The target is a putative sugar phosphatase of the HAD superfamily, from Thermotogales.

Target sequence: MDNANQNLSEPYAELKEGAKERIKNCELFILDIDGTFYLSGKPFEGSRKFVDALGRLGKKLVFLTNNSNRTIESYINEFEEMGIKLGRNQIVTAGVATAEYLLEEFGPKRVYIVGTDDIKYEFQRVGHTVVEEDPEVVVVTFDKTLTYEKIKKATQFVSKGALFVVTNPDLNCPSSEGPLPDAGAIASAVRKASGVYPNIIFGKPEPKLIEMVIRHNNVGKNEACMVGDRLYTDILAGIQAGTWTVLVLTGEANMEQVQKSPIKPHLIAKDIGVLADILLGGI

Starting binder sequence: SRKEHAFALGEIHVRLGKELGISASEFLPTARELSWVVTQAVPAEKYPPEAWQAADAFEDADPNDIDELIETFKDVVEAVKAAYDAL

Computed backbone of the complex, before any changes:
């Protein structure tokens, strides 16, 4: 008996027969950050062990977050403060990935961004022209510097035919002060006011980010494993992308949620330290 | 297919909501994410009015009313699947 009722008595549970051995053979591990690797900037006890395990095994590690208001460098600096050195290609944010996708699919564009100066910088660095008038594309992000003017301009631009792009579907971001409105909520305001639905939505559970990571790392989807703490974003994204999936119990999800959800991970681990032990052959 | 898999997950979530006594707060996060996933199956320019109306009704549903959440989410899955099948 290896279901939700076996909760917490064992370090891990296989929900798909043979998943443990298949996951051990993955070449690429894609990790959510908050609730999976660290909480409020403090790594879980097993987080360092996991990074070390992948290094010893010669396996690739990429962090994947739905954030759309920070630079890649700010994440690199944050991890360095924890003693973890990341290359620029080991951190993927929904905001920057949106800019990269647009460049690959459509070339450089005139973009109006509902966003912070940090994310506008990333769009410029990628090769787009950030404009205040006559955009070809409107990009809605997790904009902590949001104003009425930004919503008004975005509404008018999409009403006139600009491509309506949203970096991530999240409605809110949890915080100690209560929920912070996120890109999905801001996009809803633009949609309601304009009557125009987003043409493209990125971020988990949309599998495009995972698919990009897999392609950029030259692995097959069956050689990749998505690891996260939320069923409806992390695990769903991995399932849609066709990767192996590991749910950790250090964040949002619990075994009761797993039982009540149509979204089933291939393996559940108490934390990523347990996953490290699995990879190293210790359990 | 991947797109047909998303509709199947939506149908299963409706069923689990009805059968397992799932609360509104337990049902809604997955329903919202599945709604986003299924709506990507049809190009925006090919959406019929009834699919947009279903999406609006679900988005505007009372987040504390499990019966309304299940009903409006079911309508999204069905309307978008009908539009998808007509492609």
């Amino acid at each position: 008996m290896d279901n939700a009722n076996q909760n917490l008595s064992e370090p891990y549970a296989e929900l798909k027969e043979g998943a443990k051995e298949r996951i051990k053979n993955c070449e690429l591990f894609i990790l959510d950050i908050d609730g999976t690797f660290y909480l409020s900037g403090k790594p879980f006890e097993g987080s360092r062990k996991f990074v070390d395990a992948l290094g010893r095994l010669g396996k690739k590690l990429v962090f994947l977050t739905n954030n759309s208001n920070r630079t890649i460098e700010s994440y690199i600096n944050e991890f360095e403060e924890m003693g973890i050195k990341l290359g620029r290609n080991q951190i993927v944010t929904a905001g920057v990935a949106t800019a990269e996708y647009l460049l690959e699919e459509f070339g450089p564009k005139r973009v109006y961004i509902v966003g912070t100066d940090d994310i506008k910088y990333e769009f410029q660095r990628v090769g787009h022209t950030v404009v205040e008038e006559d955009p070809e594309v409107v990009v809605v992000t997790f904009d902590k510097t949001l104003t009425y003017e930004k919503i008004k301009k975005a509404t008018q631009f999409v009403s006139k035919g600009a491509l309506f792009v949203v970096t991530n579907p999240d409605l809110n971001c949890p915080s100690s002060e209560g929920p912070l409105p996120d890109a999905g909520a801001i996009a809803s305001a633009v949609r309601k006011a304009s009557g125009v639905y987003p043409n493209i939505i990125f971020g988990k559970p949309e599998p495009k980010l995972i698919e990009m990571v897999i392609r950029h790392n030259n692995v097959g989807k069956n050689e990749a494993c998505m690891v996260g703490d939320r069923l409806y974003t992390d695990i769903l994204a991995g399932i849609q992308a066709g990767t192996w999936t590991v749910l950790v119990l250090t964040g949002e999800a619990n075994m009761e949620q797993v039982q009540k959800s149509p979204i089933k991970p291939h393996l559940i681990a108490k934390d990523i330290g347990v996953l490290a032990d699995i990879l190293l052959g210790g359990i | 297919s991947r797109k047909e898999h998303a509709f199947a997950l939506g149908e299963i979530h409706v069923r689990l909501g009805k059968e397992l006594g799932i609360s509104a707060s337990e049902f809604l996060p997955t329903a919202r994410e599945l709604s986003w996933v299924v709506t990507q199956a049809v190009p925006a320019e090919k959406y019929p009015p009834e699919a947009w109306q279903a999406a609006d009704a679900f988005e505007d549903a009372d987040p504390n009313d499990i019966d309304e959440l299940i009903e409006t989410f079911k309508d999204v899955v069905e309307a978008v699947k009908a539009a998808y099948d007509a492609l």

All structures and binding effects described here are computed predictions, not measurements.

Step 1 is W36V, and the predicted binding call is a loss. In the binder's second helix, W36 lies against P169 and I201, two loop residues of the target. With valine there, the binder cannot be placed on the target with confidence, so there are no new contacts to compare. The starting design may depend on the broad surface of the indole ring, and it remains the working design.

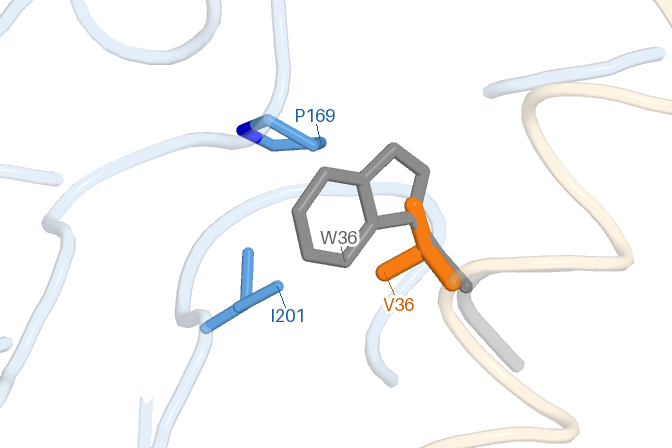
W36V beside target P169 and I201, with the old side chain in gray, the new one in orange and target residues in blue. Here and below, any dashes link polar atoms that lie close in one sampled model; the text counts only contacts that most of the models share.

Step 2, W52I, likely makes the binder looser than the working design. W52, in the binder's third helix, rests on target Y197, while the isoleucine variant has no reliable bound arrangement. Isoleucine is still hydrophobic, but it is short and branched, which suggests that the tyrosine ring is better met by a longer side chain with a flat face.

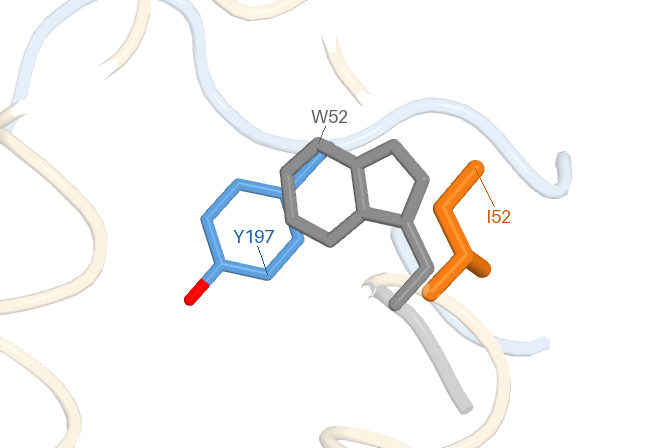
W52I beside target Y197.

In step 3, the L9Y variant is set against the working design, and its predicted binding is inferior. L9 is one of several residues on the binder's first helix that gather around target P262. The tyrosine variant's position on the target is uncertain. A larger, hydroxyl-bearing ring may fit poorly in this largely nonpolar cluster, and leucine stays.

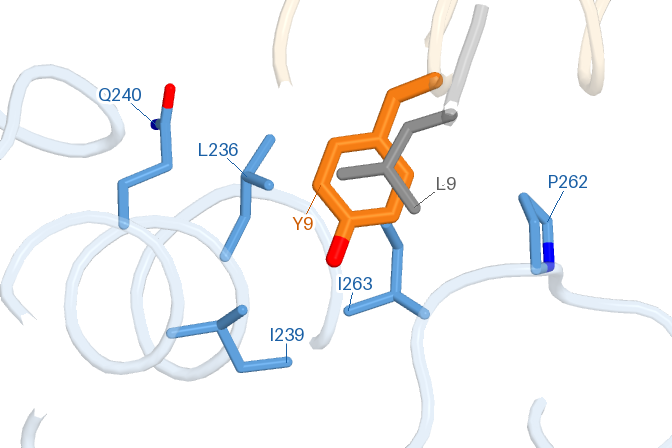
L9Y among target L236, I239, Q240, P262 and I263.

Step 4 is T30Y+W36M, and in a word the prediction is: worse. Both positions are on the binder's second helix, where T30 touches target P262 and W36 covers target P169 and I201. No dependable complex emerges for the variant. Tyrosine could crowd the proline and methionine could give up useful surface, but this step cannot separate the two effects. Neither change is kept.

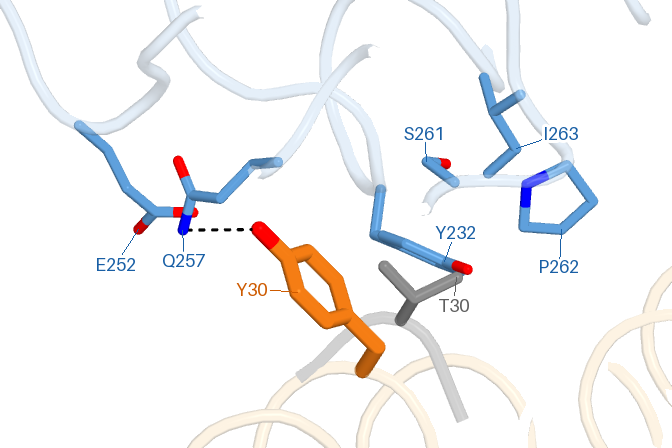
T30Y among target Y232, E252, Q257, S261, P262 and I263.

For step 5, I22E+D60E, the computed binding call is a loss. Binder loop residue I22 leans on target K260, and binder D60, in the third helix, forms a salt bridge with target K192. Glutamate could in principle pair with either lysine, yet the variant settles into no trustworthy placement. Lost nonpolar packing at position 22 or altered salt-bridge geometry at 60 could be responsible, and both changes are dropped.

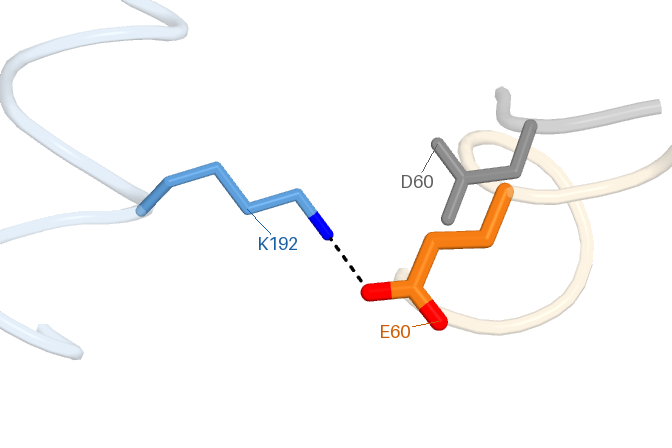
D60E beside target K192.

Step 6, I22V, is expected to make a looser binder than the working design. Valine keeps the loop position nonpolar but is one carbon smaller, and the variant's bound position is unresolved. One reading is that the side chain needs enough length to reach the hydrocarbon stem of target K260, as isoleucine does. The change is set aside.

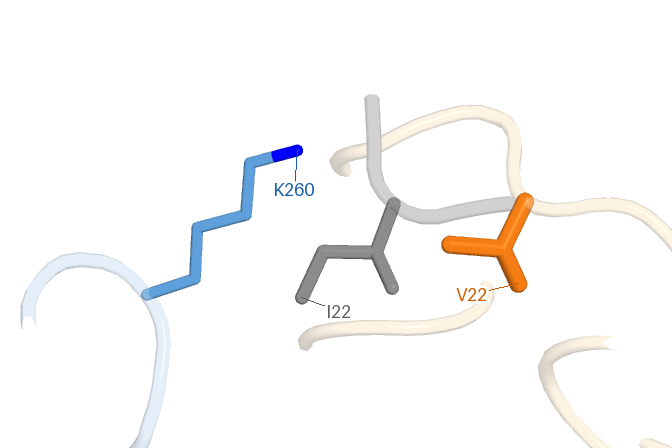
I22V beside target K260.

Step 7 compares H13F with the working design, and its modelled binding comes out inferior. H13, on the binder's first helix, sits against target P262. Aromatic rings often pack well on proline, but this variant yields no convincing complex, and the contacts do not explain why. Histidine is retained.

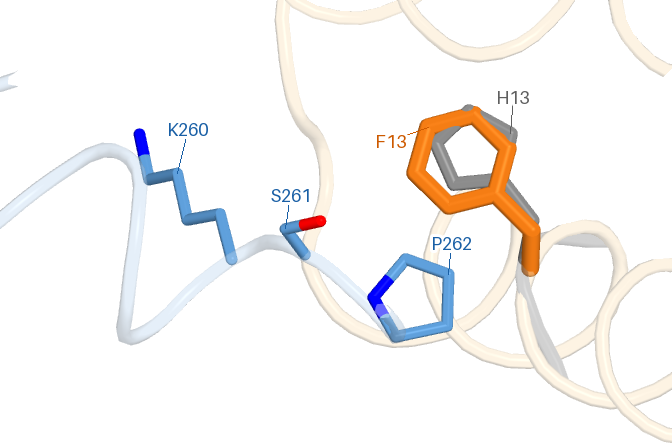
H13F laid onto the earlier design's pose, near target K260, S261 and P262.

Step 8 is W36M alone, and the one-word prediction is worse. The binder again lacks a clear placement, so the methionine is unfavorable even without the T30Y that accompanied it in step 4. In this design, a flexible chain apparently does not make up for the rigid ring lying on target P169 and I201. The starting sequence is still the working design.

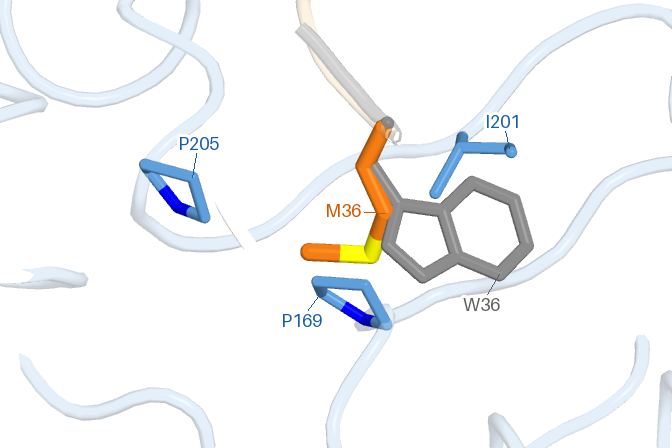
W36M laid onto the earlier design's pose, near target P169, I201 and P205.

Step 9 is W52R, and the predicted binding call is a large gain. Arginine lies against target Y197, just as tryptophan did, so the partner is the same and the chemistry differs. Its flat, positively charged guanidinium group may form a cation–π interaction with the ring, which the isoleucine of step 2 could not do. Arginine also tolerates exposure to water better than either residue. W52R enters the working design.

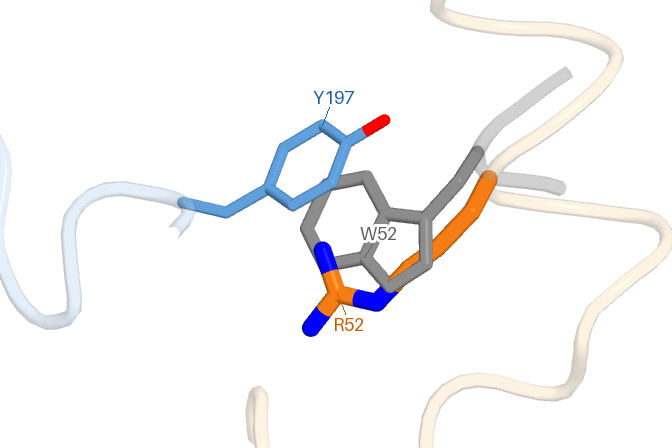
W52R beside target Y197.

Step 10, I12E, is predicted to make the binder tighter than the working design. This first-helix position touches target P262 both before and after the change, and no new salt bridge appears, so the contacts leave the gain unexplained. Glutamate may keep its methylene groups against the proline while offering a charged tip to water. I12E is carried forward with W52R.

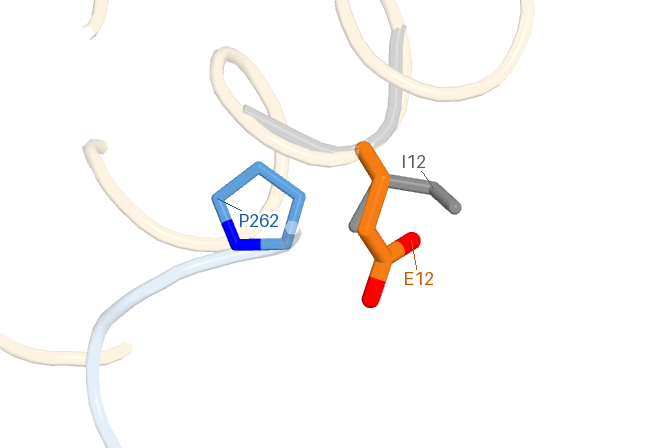
I12E beside target P262.

In step 11, H13F is set against the updated working design, and its computed binding is about the same. Phenylalanine takes over histidine's contact with target P262, with no evident advantage, and is not adopted. The same change was a loss in step 7. A plausible inference is that the starting interface was marginal and easily upset, whereas the design with R52 and E12 can absorb the substitution.

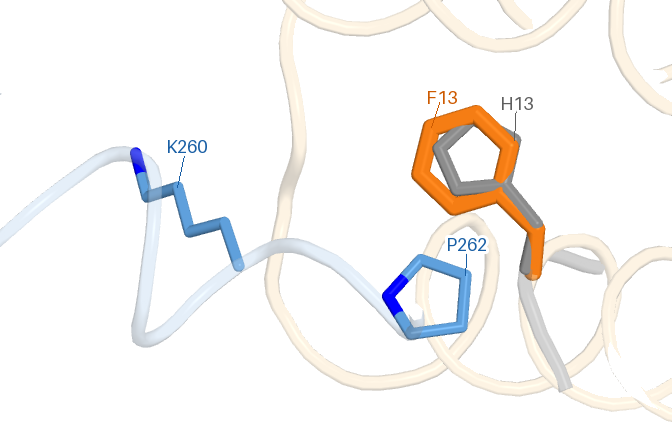
H13F beside target K260 and P262.

Step 12 is E33G, and the prediction, in a word, is better. E33, in the binder's second helix, presses against target P205, Y232 and T233, whereas glycine only grazes target P205, Y232 and L236. Elsewhere, binder L34 gains contact with target I263, and binder R2 trades its packing against target Q240 for a backbone hydrogen bond to that residue.

Glycine usually destabilizes a helix, but removing a carboxylate from partly nonpolar surroundings may outweigh that cost and let the helix settle closer. In the starting complex, E33 also lay near the like charge of target D170. E33G joins the working design.

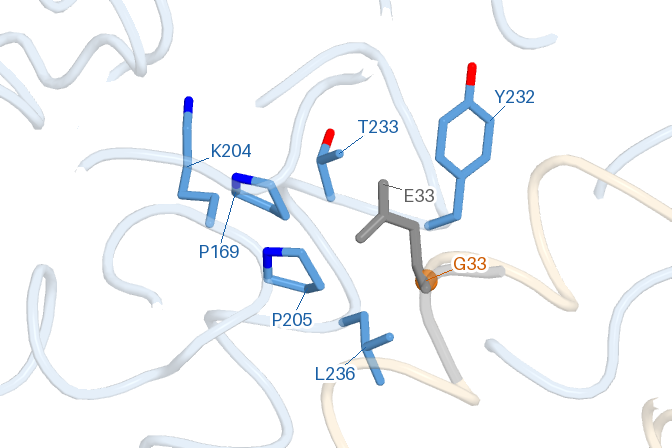
E33G among target P169, K204, P205, Y232, T233 and L236.

For step 13, H5R, the modelled binding call is essentially no change. H5, on the binder's first helix, only brushes target I239 and Q240. Arginine makes hydrogen bonds to the backbone of I239 and to Q240, and binder R2 regains its packing against Q240. The added bonds may only repay the cost of ordering a long side chain and displacing water. The working design keeps H5.

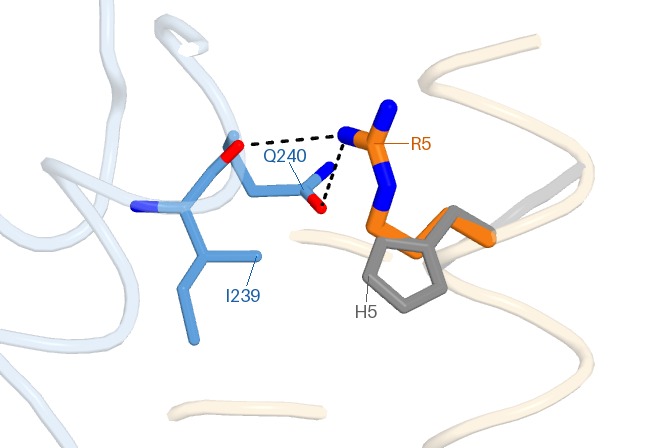
H5R beside target I239 and Q240.

Step 14, I22L+W36V, likely gives a tighter binder than the working design. In the binder's loop, leucine preserves the contact with target K260. On the second helix, W36 by now touches target P169, I201 and P205, and valine keeps the two prolines while letting go of I201. Binder R2 also picks up packing against target Q240, as does binder D56 against target Y197.

W36V alone was a loss in step 1, but the binder now carries other changes, including G33 one helical turn away, that may make the large ring dispensable. Alternatively, leucine may more than offset a cost from valine. Neither is tested alone in this background, so the gain belongs to the pair, and both are kept.

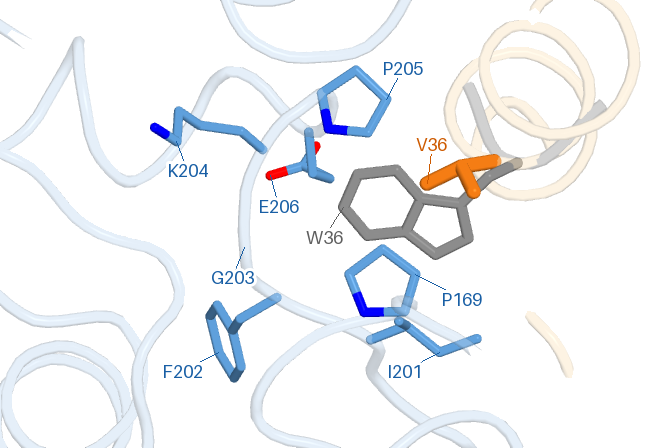
W36V beside target P169 and the stretch from I201 to E206.

The best design of the series carries I12E+I22L+E33G+W36V+W52R. It is predicted to bind far better than the starting design, and its interface is modelled with confidence.

Final binder sequence: SRKEHAFALGEEHVRLGKELGLSASEFLPTARGLSVVVTQAVPAEKYPPEARQAADAFEDADPNDIDELIETFKDVVEAVKAAYDAL

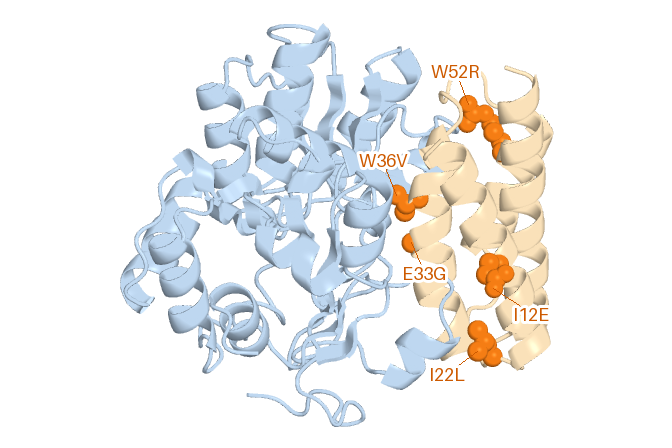
The whole final complex, with the target in pale blue, the binder in pale orange and the side chains that differ from the start as orange spheres.

Against this target, the predictions favor arginine at binder position 52, facing target Y197, over either hydrophobic residue tried there. Acidic residues on the same helix complete that patch: binder D56 and E59 pair with target R191, and binder D60 with target K192. On the first helix, binder R2 supplies a positive charge for target E211.

Around target P262, the favored design packs binder L9, E12, H13, L16 and T30, with glutamate preferred to isoleucine at 12. Target K260 is met by the nonpolar binder residues L20 and L22 and the acidic E26. Along the second helix, the predictions favor glycine over glutamate at 33, with nonpolar L34, V36 and V37 covering target P169, P205, L236 and I263, and binder Q40 hydrogen bonding to the backbone of target I201.

The predictions argue against tyrosine at binder position 9, valine at 22, methionine at 36 and isoleucine at 52, and show no clear benefit from arginine at 5 or phenylalanine at 13. T30Y, I22E and D60E lose only in pairs, so their individual effects are unknown. All the losses arise in the starting design, and positions 13 and 36 suggest that such changes deserve another look once the rest of the interface is predicted to be firmer.